A phenylalanine sits among helical, largely hydrophobic residues, with a lysine next door, at the binding site of this target, a LysM domain-containing protein from a Deltaproteobacteria bacterium.

Target sequence: MEAYRKGMDQEAIEAFSLALRHLRAADREGSSIMDGATREMEQIASISAFKYVPDEAFKLFILYQEMQNSYASLDYVKLGKLKQAFSMQVRKVRAMTAQAKQRRLKILSEEVNAGMHTLKKEHAGALEMYPKIYVVKPGDTLPGIAARHEIYNDSYMWPLIYKANRDQIKDPMVIYVGQDLKIPRDITVDEIIEARREAGAPEPEKIPSGAYVPEKGG

Starting design, a minibinder of 68 residues: MSRLRRLFRRYLERMSSPEAQIALAFFFARSADDDEDVRALAELQGLDDLPPEEARAELRRRFRRSAR

The predicted pose of the binder on its target:
Amino acid sequence: MEAYRKGMDQEAIEAFSLALRHLRAADREGSSIMDGATREMEQIASISAFKYVPDEAFKLFILYQEMQNSYASLDYVKLGKLKQAFSMQVRKVRAMTAQAKQRRLKILSEEVNAGMHTLKKEHAGALEMYPKIYVVKPGDTLPGIAARHEIYNDSYMWPLIYKANRDQIKDPMVIYVGQDLKIPRDITVDEIIEARREAGAPEPEKIPSGAYVPEKGG
Amino acid sequence: MSRLRRLFRRYLERMSSPEAQIALAFFFARSADDDEDVRALAELQGLDDLPPEEARAELRRRFRRSAR
Repeated sequence: MEAYRKGMDQEAIEAFSLALRHLRAADREGSSIMDGATREMEQIASISAFKYVPDEAFKLFILYQEMQNSYASLDYVKLGKLKQAFSMQVRKVRAMTAQAKQRRLKILSEEVNAGMHTLKKEHAGALEMYPKIYVVKPGDTLPGIAARHEIYNDSYMWPLIYKANRDQIKDPMVIYVGQDLKIPRDITVDEIIEARREAGAPEPEKIPSGAYVPEKGG
Repeated sequence: MSRLRRLFRRYLERMSSPEAQIALAFFFARSADDDEDVRALAELQGLDDLPPEEARAELRRRFRRSAR
């Protein structure tokens, strides 16, 4: 009787010890699964998934809650199945978030490009007010053309037109109605000064050294 | 109001436990891009007297405490 009872007691202790070992191993695995899921949820939130794809992020959140409940209830089989669904939904949410971010960046890029296109059109429109080609009209002279507001607004700059059109102008006093004259626009300050000098423009006036400066009133 | 606030409120109504509500608030706040969104979420959580960064930190602390 006693030897039989000790044998039964020893078998029960061994069975209980084995079951406890399996439970502890399952808990360690379940704890690891939950730590990973928590890290995934924080990463998903950090890429703004709840803002960009809220419905899909919420489905992922529901799976996460179900995993927590299964782990708390020691339902490790269900936890393992939920982990698979959770992993699939994580991949879906990451992909959809990336796509949504790309779409927003594309929309913003298109808005910037449209704004830049408008600015370029306004700039180009301003340049069209200053023609690069002038068609000679009856009564025109090179100084008269240079004096026009849309050309140079300065009759003394006419040598710039002459020099740019030497292929069709032999004498600066002789131009013909209908000639297409090139109007240089990329000219330097030095080129302007020299053209004005060649045209006989007066030098900028200086106050002579020692000049009298009259008092106010007289 | 913030679009994120309206979405959070909608989903919050579907949560049955305080722990789930705390976690959801943290994840939404972490997804918020700007201070206006964070302020709106913090208001729903009784944290409207805190600057946005402190509200984010408090929501994270609540989440970590509840998750243990």

All structures and binding effects described here come from computation, and none has been measured in a laboratory. Each trial mutates the current lead, initially the starting design. Mutations come in pairs, so each outcome belongs to the pair.

## Trial 1: A20V+F27M

A20V+F27M is strongly disfavored by the calculation. On binder helix 2, Phe27 nestles against the target's Met41, Glu42, Ala45, Phe50, Phe61 and Tyr64, while Ala20 only grazes target Phe61 and Gln65. The variant cannot be placed reliably. Flexible methionine may fill this aromatic pocket poorly, though the bulkier valine could also contribute.

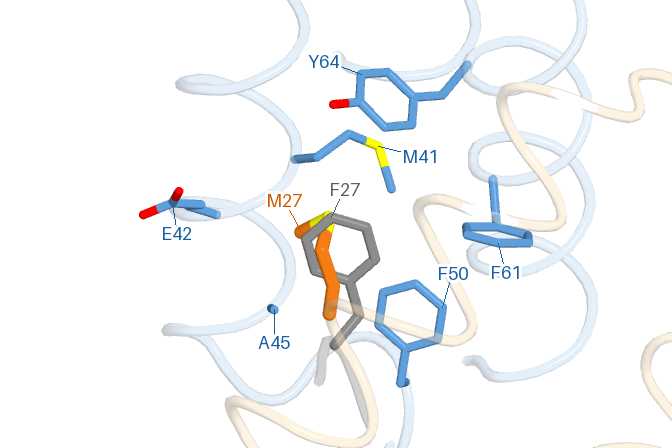
F27M overlaid on the earlier pose, with the old side chain gray, the new one orange, and target residues including Phe50, Phe61 and Tyr64 blue. Dashes in these pictures mark polar contacts in a single prediction; the text goes by what most predictions agree on, which may be fewer bonds.

## Trial 2: Y11L+F27L

Predicted affinity decreases sharply with Y11L+F27L. Tyr11, on binder helix 1, rests against target Pro54 and Phe58 and hydrogen-bonds to Asp55. Leucine cannot supply that hydroxyl or reproduce the flat ring at position 27. No dependable binding mode emerges, suggesting that hydrophobicity alone is insufficient at one or both positions.

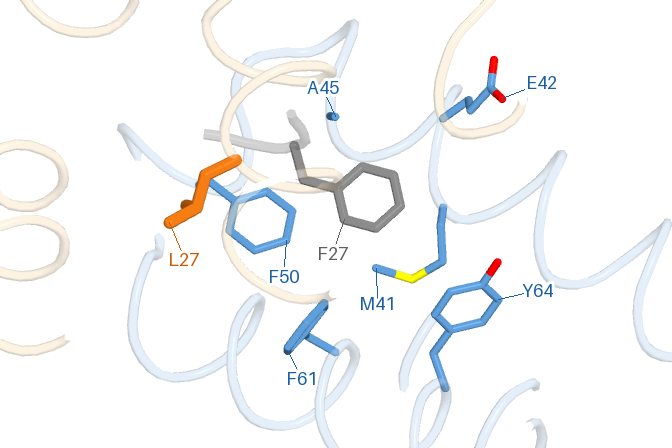
F27L superimposed on the earlier pose, among target Met41, Phe50, Phe61 and Tyr64.

## Trial 3: R3Q+R14F

R3Q+R14F is predicted to be highly deleterious. On binder helix 1, Arg3 hydrogen-bonds to the backbone of target Lys51, and Arg14 lies against target Phe58. The variant's placement is uncertain, and these modest contacts do not readily explain so large an effect.

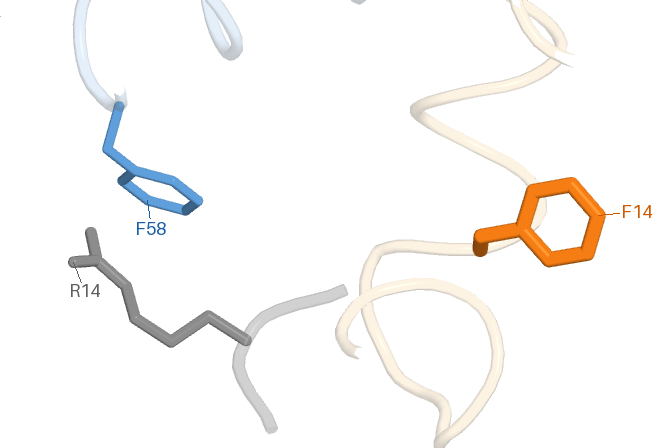
R14F laid onto the earlier pose beside target Phe58.

## Trial 4: L24N+R30L

With L24N+R30L, predicted binding is greatly reduced. On binder helix 2, Leu24 touches target Phe58 and Phe61, while Arg30 meets target Ala45 and Ser46 and hydrogen-bonds to the Glu42 backbone. Putting a polar amide against aromatic rings while removing a hydrogen-bond donor at position 30 may explain why no convincing complex is found.

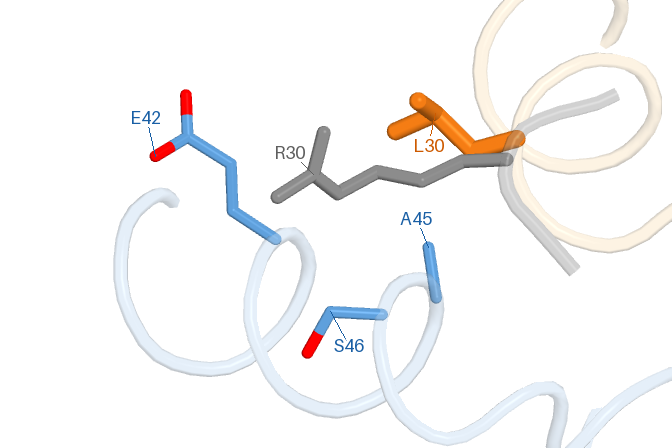
R30L near target Glu42, Ala45 and Ser46.

## Trial 5: Y11I+R64L

The calculation heavily disfavors Y11I+R64L. Isoleucine lacks the hydroxyl that binder Tyr11 offers target Asp55, and leucine cannot replace the salt bridge from Arg64, on binder helix 4, to target Glu42. These polar losses are plausible causes, although the new contacts cannot be modelled with confidence.

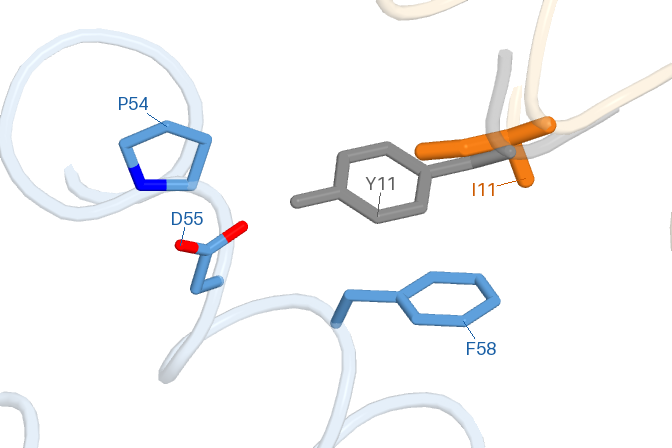
Y11I with target Pro54, Asp55 and Phe58.

## Trial 6: M15Y+F27M

M15Y+F27M brings a steep decrease in predicted affinity. Met15, in a binder loop, leans on target Phe58 and Phe61, where a rigid tyrosine may fit less easily. Both variants carrying F27M lack a reliable pose, which casts suspicion on the loss of that ring without isolating it.

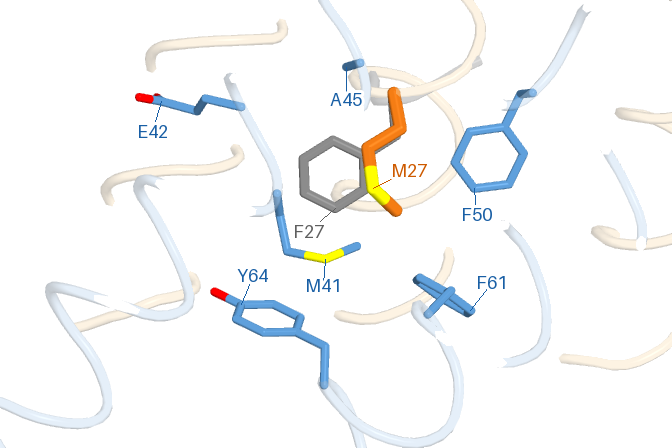
F27M among target Met41, Ala45, Phe50 and Phe61.

## Trial 7: F28H+R60E

Predicted binding is much reduced by F28H+R60E, and the bound geometry becomes unclear. Phe28, on binder helix 2, normally meets target Phe50, while Arg60 on helix 4 just brushes target Glu42. Histidine may be too polar for the aromatic contact, and the new glutamate may repel Glu42.

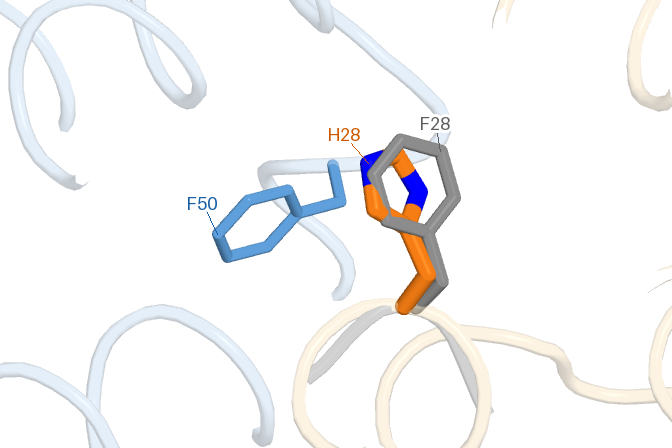
F28H beside target Phe50.

## Trial 8: L4V+D33E

L4V+D33E is favored by the calculation and becomes the current lead. In a binder loop, Asp33 touches target Lys51 and forms a salt bridge with it. Glu33 keeps both interactions and adds packing and hydrogen bonds with target Ser48 and Tyr52, probably because it reaches one methylene farther.

On binder helix 1, Val4 gives up leucine's contact with Lys51, while Tyr11 gains a hydrogen bond to the target's Pro54 backbone. The gains appear to outweigh the loss, but neither mutation is tested alone.

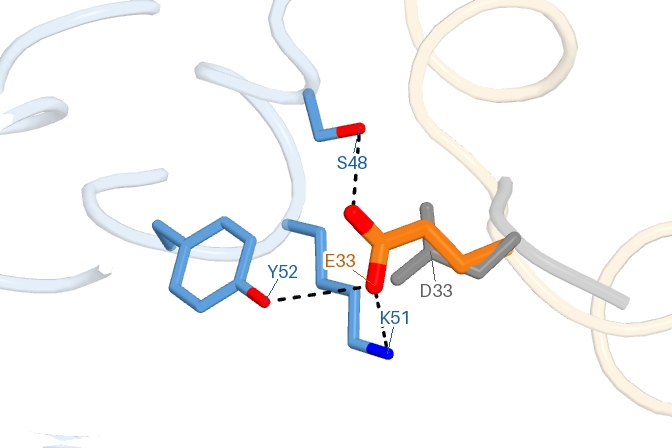
D33E with target Ser48, Lys51 and Tyr52.

## Trial 9: Y11P+F63W

For Y11P+F63W, predicted affinity decreases greatly. Trp63 on binder helix 4 retains phenylalanine's contacts with target Thr38 and Glu42, but Pro11 makes no lasting contact. The binder shifts, separating its Leu7, Arg14 and Phe27 from target Pro54, Phe58 and Glu42, respectively. Proline lacks a backbone amide hydrogen and may distort helix 1, besides removing tyrosine's interactions.

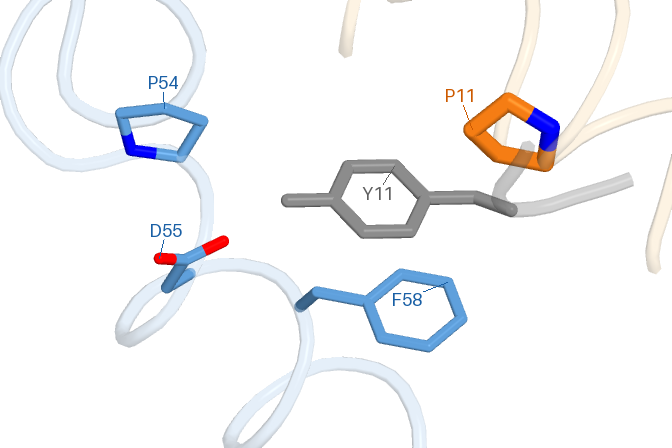
Y11P near target Pro54, Asp55 and Phe58.

## Trial 10: F27L+F63I

F27L+F63I is predicted to be severely deleterious. Branched aliphatic side chains replace the binder's rings in the target's Phe50 pocket and beside its Thr38 and Glu42. No trustworthy pose results, as with the earlier F27L pair, perhaps because these shapes cover the surface less well.

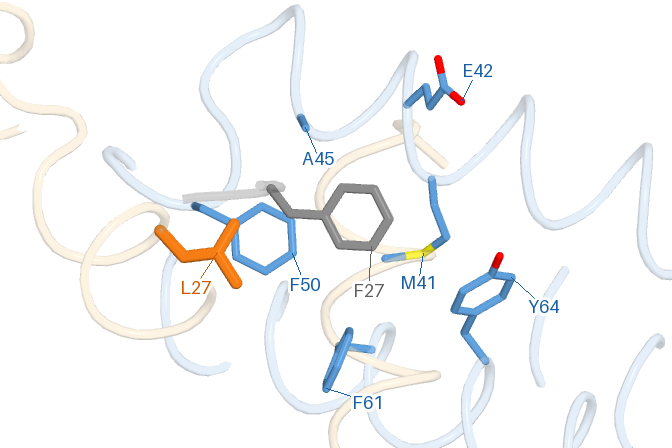
F27L overlaid on the earlier pose near target Phe50, Phe61 and Tyr64.

## Trial 11: E33V+F63A

E33V+F63A greatly reduces predicted binding. Valine cannot make binder Glu33's polar bonds to target Ser48, Lys51 and Tyr52, and alanine removes the ring covering target Thr38 and Glu42. Weakening separate patches at once may be why the variant finds no clear placement.

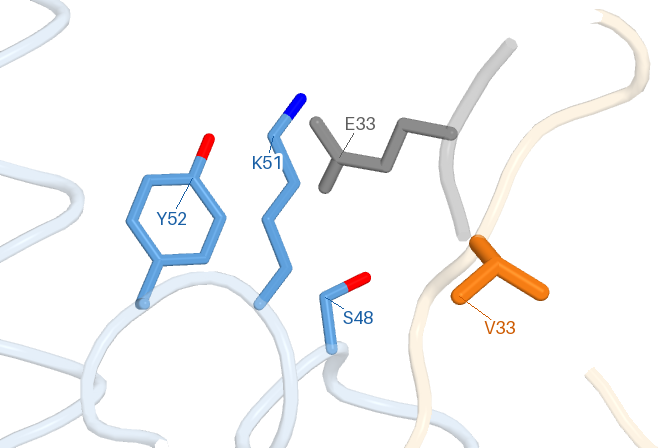
E33V laid onto the earlier pose with target Ser48, Lys51 and Tyr52.

## Trial 12: F27Y+F63K

The calculation strongly disfavors F27Y+F63K and yields no reliable complex. Tyrosine at binder position 27 would push a hydroxyl into a mostly nonpolar pocket. Lysine at 63 could in principle pair with target Glu42, but it sacrifices the ring that rests there.

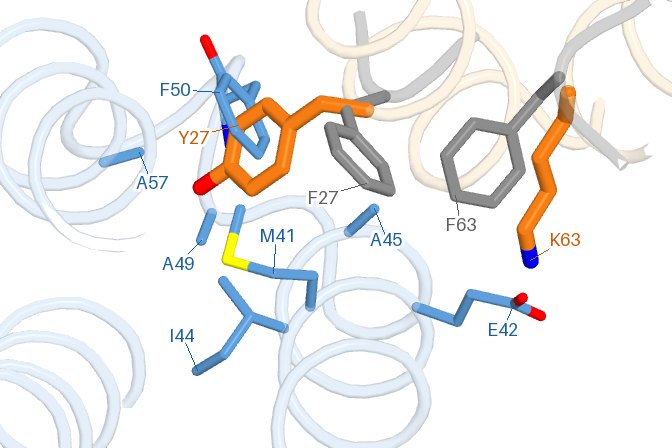
F27Y+F63K superimposed on the earlier pose, with target Met41, Glu42, Ala45 and Phe50.

## Trial 13: F28W+F63Y

Predicted affinity decreases markedly with F28W+F63Y. Both binder positions stay aromatic, yet the binding mode is unresolved. Tryptophan may crowd target Phe50, or the added hydroxyl may sit poorly near target Thr38 and Glu42. The old contacts cannot distinguish these possibilities.

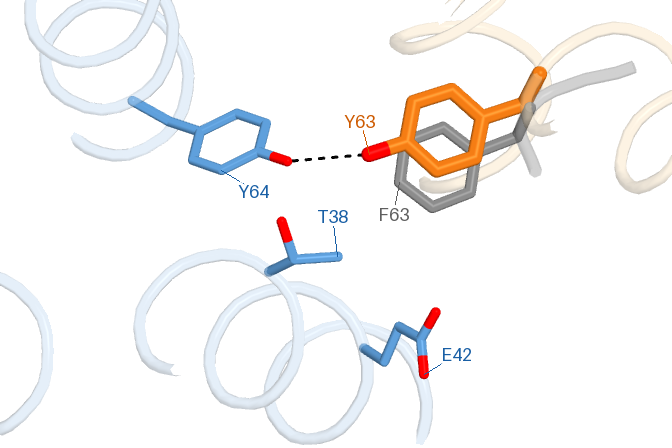
F63Y with target Thr38, Glu42 and Tyr64.

## Trial 14: Y11W+A20Q

Y11W+A20Q is predicted to be deleterious. Binder Trp11 still lies against target Pro54 and Phe58 but loses tyrosine's hydrogen bonds to Pro54 and Asp55. Binder Gln20 touches and hydrogen-bonds to target Gln65, which alanine scarcely reaches. That addition apparently fails to offset the losses at position 11.

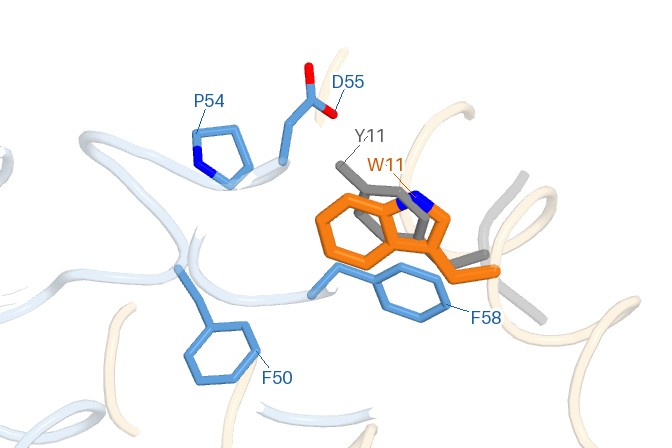
Y11W among target Phe50, Pro54, Asp55 and Phe58.

## Trial 15: F28Q+E33K

With F28Q+E33K, predicted binding is sharply reduced. Glutamine replaces the binder ring against target Phe50 with a polar group, and lysine puts a positive charge where Glu33 pairs with target Lys51. Lost packing and repulsion are both plausible, though no dependable structure is available to check them.

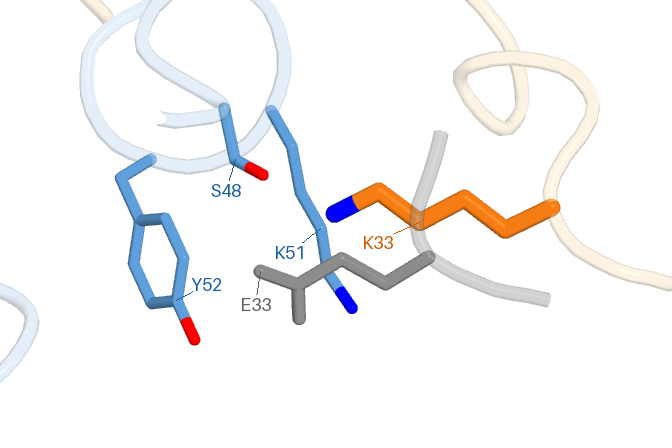
E33K overlaid on the earlier pose beside target Ser48, Lys51 and Tyr52.

## Trial 16: V4F+F26Y

Predicted affinity increases with V4F+F26Y, which becomes the current lead. Binder Phe4 restores the contact with target Lys51 that valine lacks, while Tyr26 on helix 2 rests on target Glu42 just as phenylalanine does.

Elsewhere, binder Arg30 and Asp37 pick up salt bridges to target Glu42 and Lys51, respectively, and binder Ser31 gains a backbone-to-backbone hydrogen bond with target Ala45. Binder Tyr11 loses its bonds to the target backbone, and Glu33 loses its salt bridge. The benefit may reflect this wider readjustment as much as either new side chain.

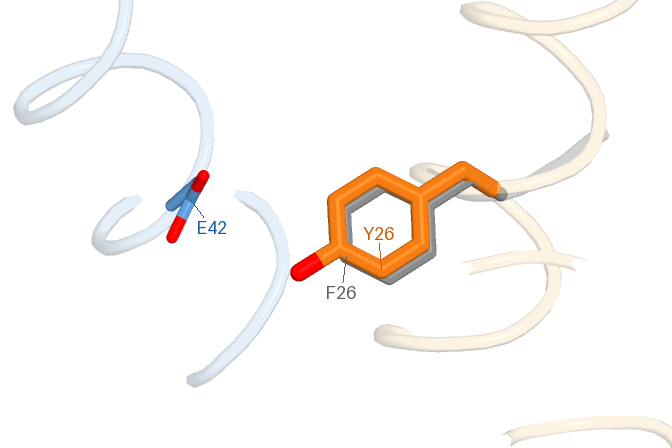
F26Y beside target Glu42.

## The design and its target

The best design overall carries L4F+F26Y+D33E, and its predicted binding is greatly improved over the start, with a confidently modelled interface.

Final sequence: MSRFRRLFRRYLERMSSPEAQIALAYFFARSAEDDEDVRALAELQGLDDLPPEEARAELRRRFRRSAR

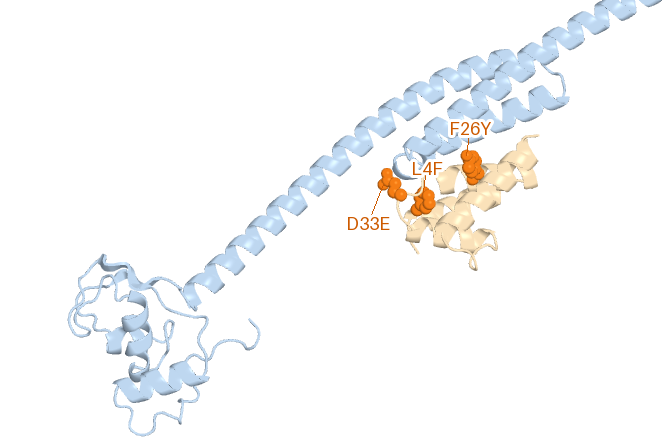
The whole final complex, with the target pale blue, the binder pale orange, and the side chains of L4F+F26Y+D33E as orange spheres.

The predictions favor a hydrophobic centre, with binder Phe27 in the pocket around target Phe50, Phe61 and Tyr64, and binder Phe28 alongside. The binder's Met15, Ala23 and Leu24 cover the target's Phe58 and Phe61 patch, and Phe63 meets target Thr38. Tyrosine suits binder position 11, apparently by combining a ring for packing with a hydroxyl for target Asp55.

Around that centre, the calculation favors complementary polar groups: binder Arg30 and Arg64 for target Glu42, and binder Asp34 and Asp37 for target Lys51, which binder Phe4 also touches. A small serine at position 31 bonds to the target backbone, and glutamate at 33 reaches target Ser48 and Tyr52.

Although paired mutations leave individual blame uncertain, the predictions argue against replacing binder Tyr11 or the phenylalanines at 27, 28 and 63, even with other aromatics. They also discourage polar groups in the hydrophobic centre, proline within helix 1, and removing or reversing the charges that face target Glu42 and Lys51.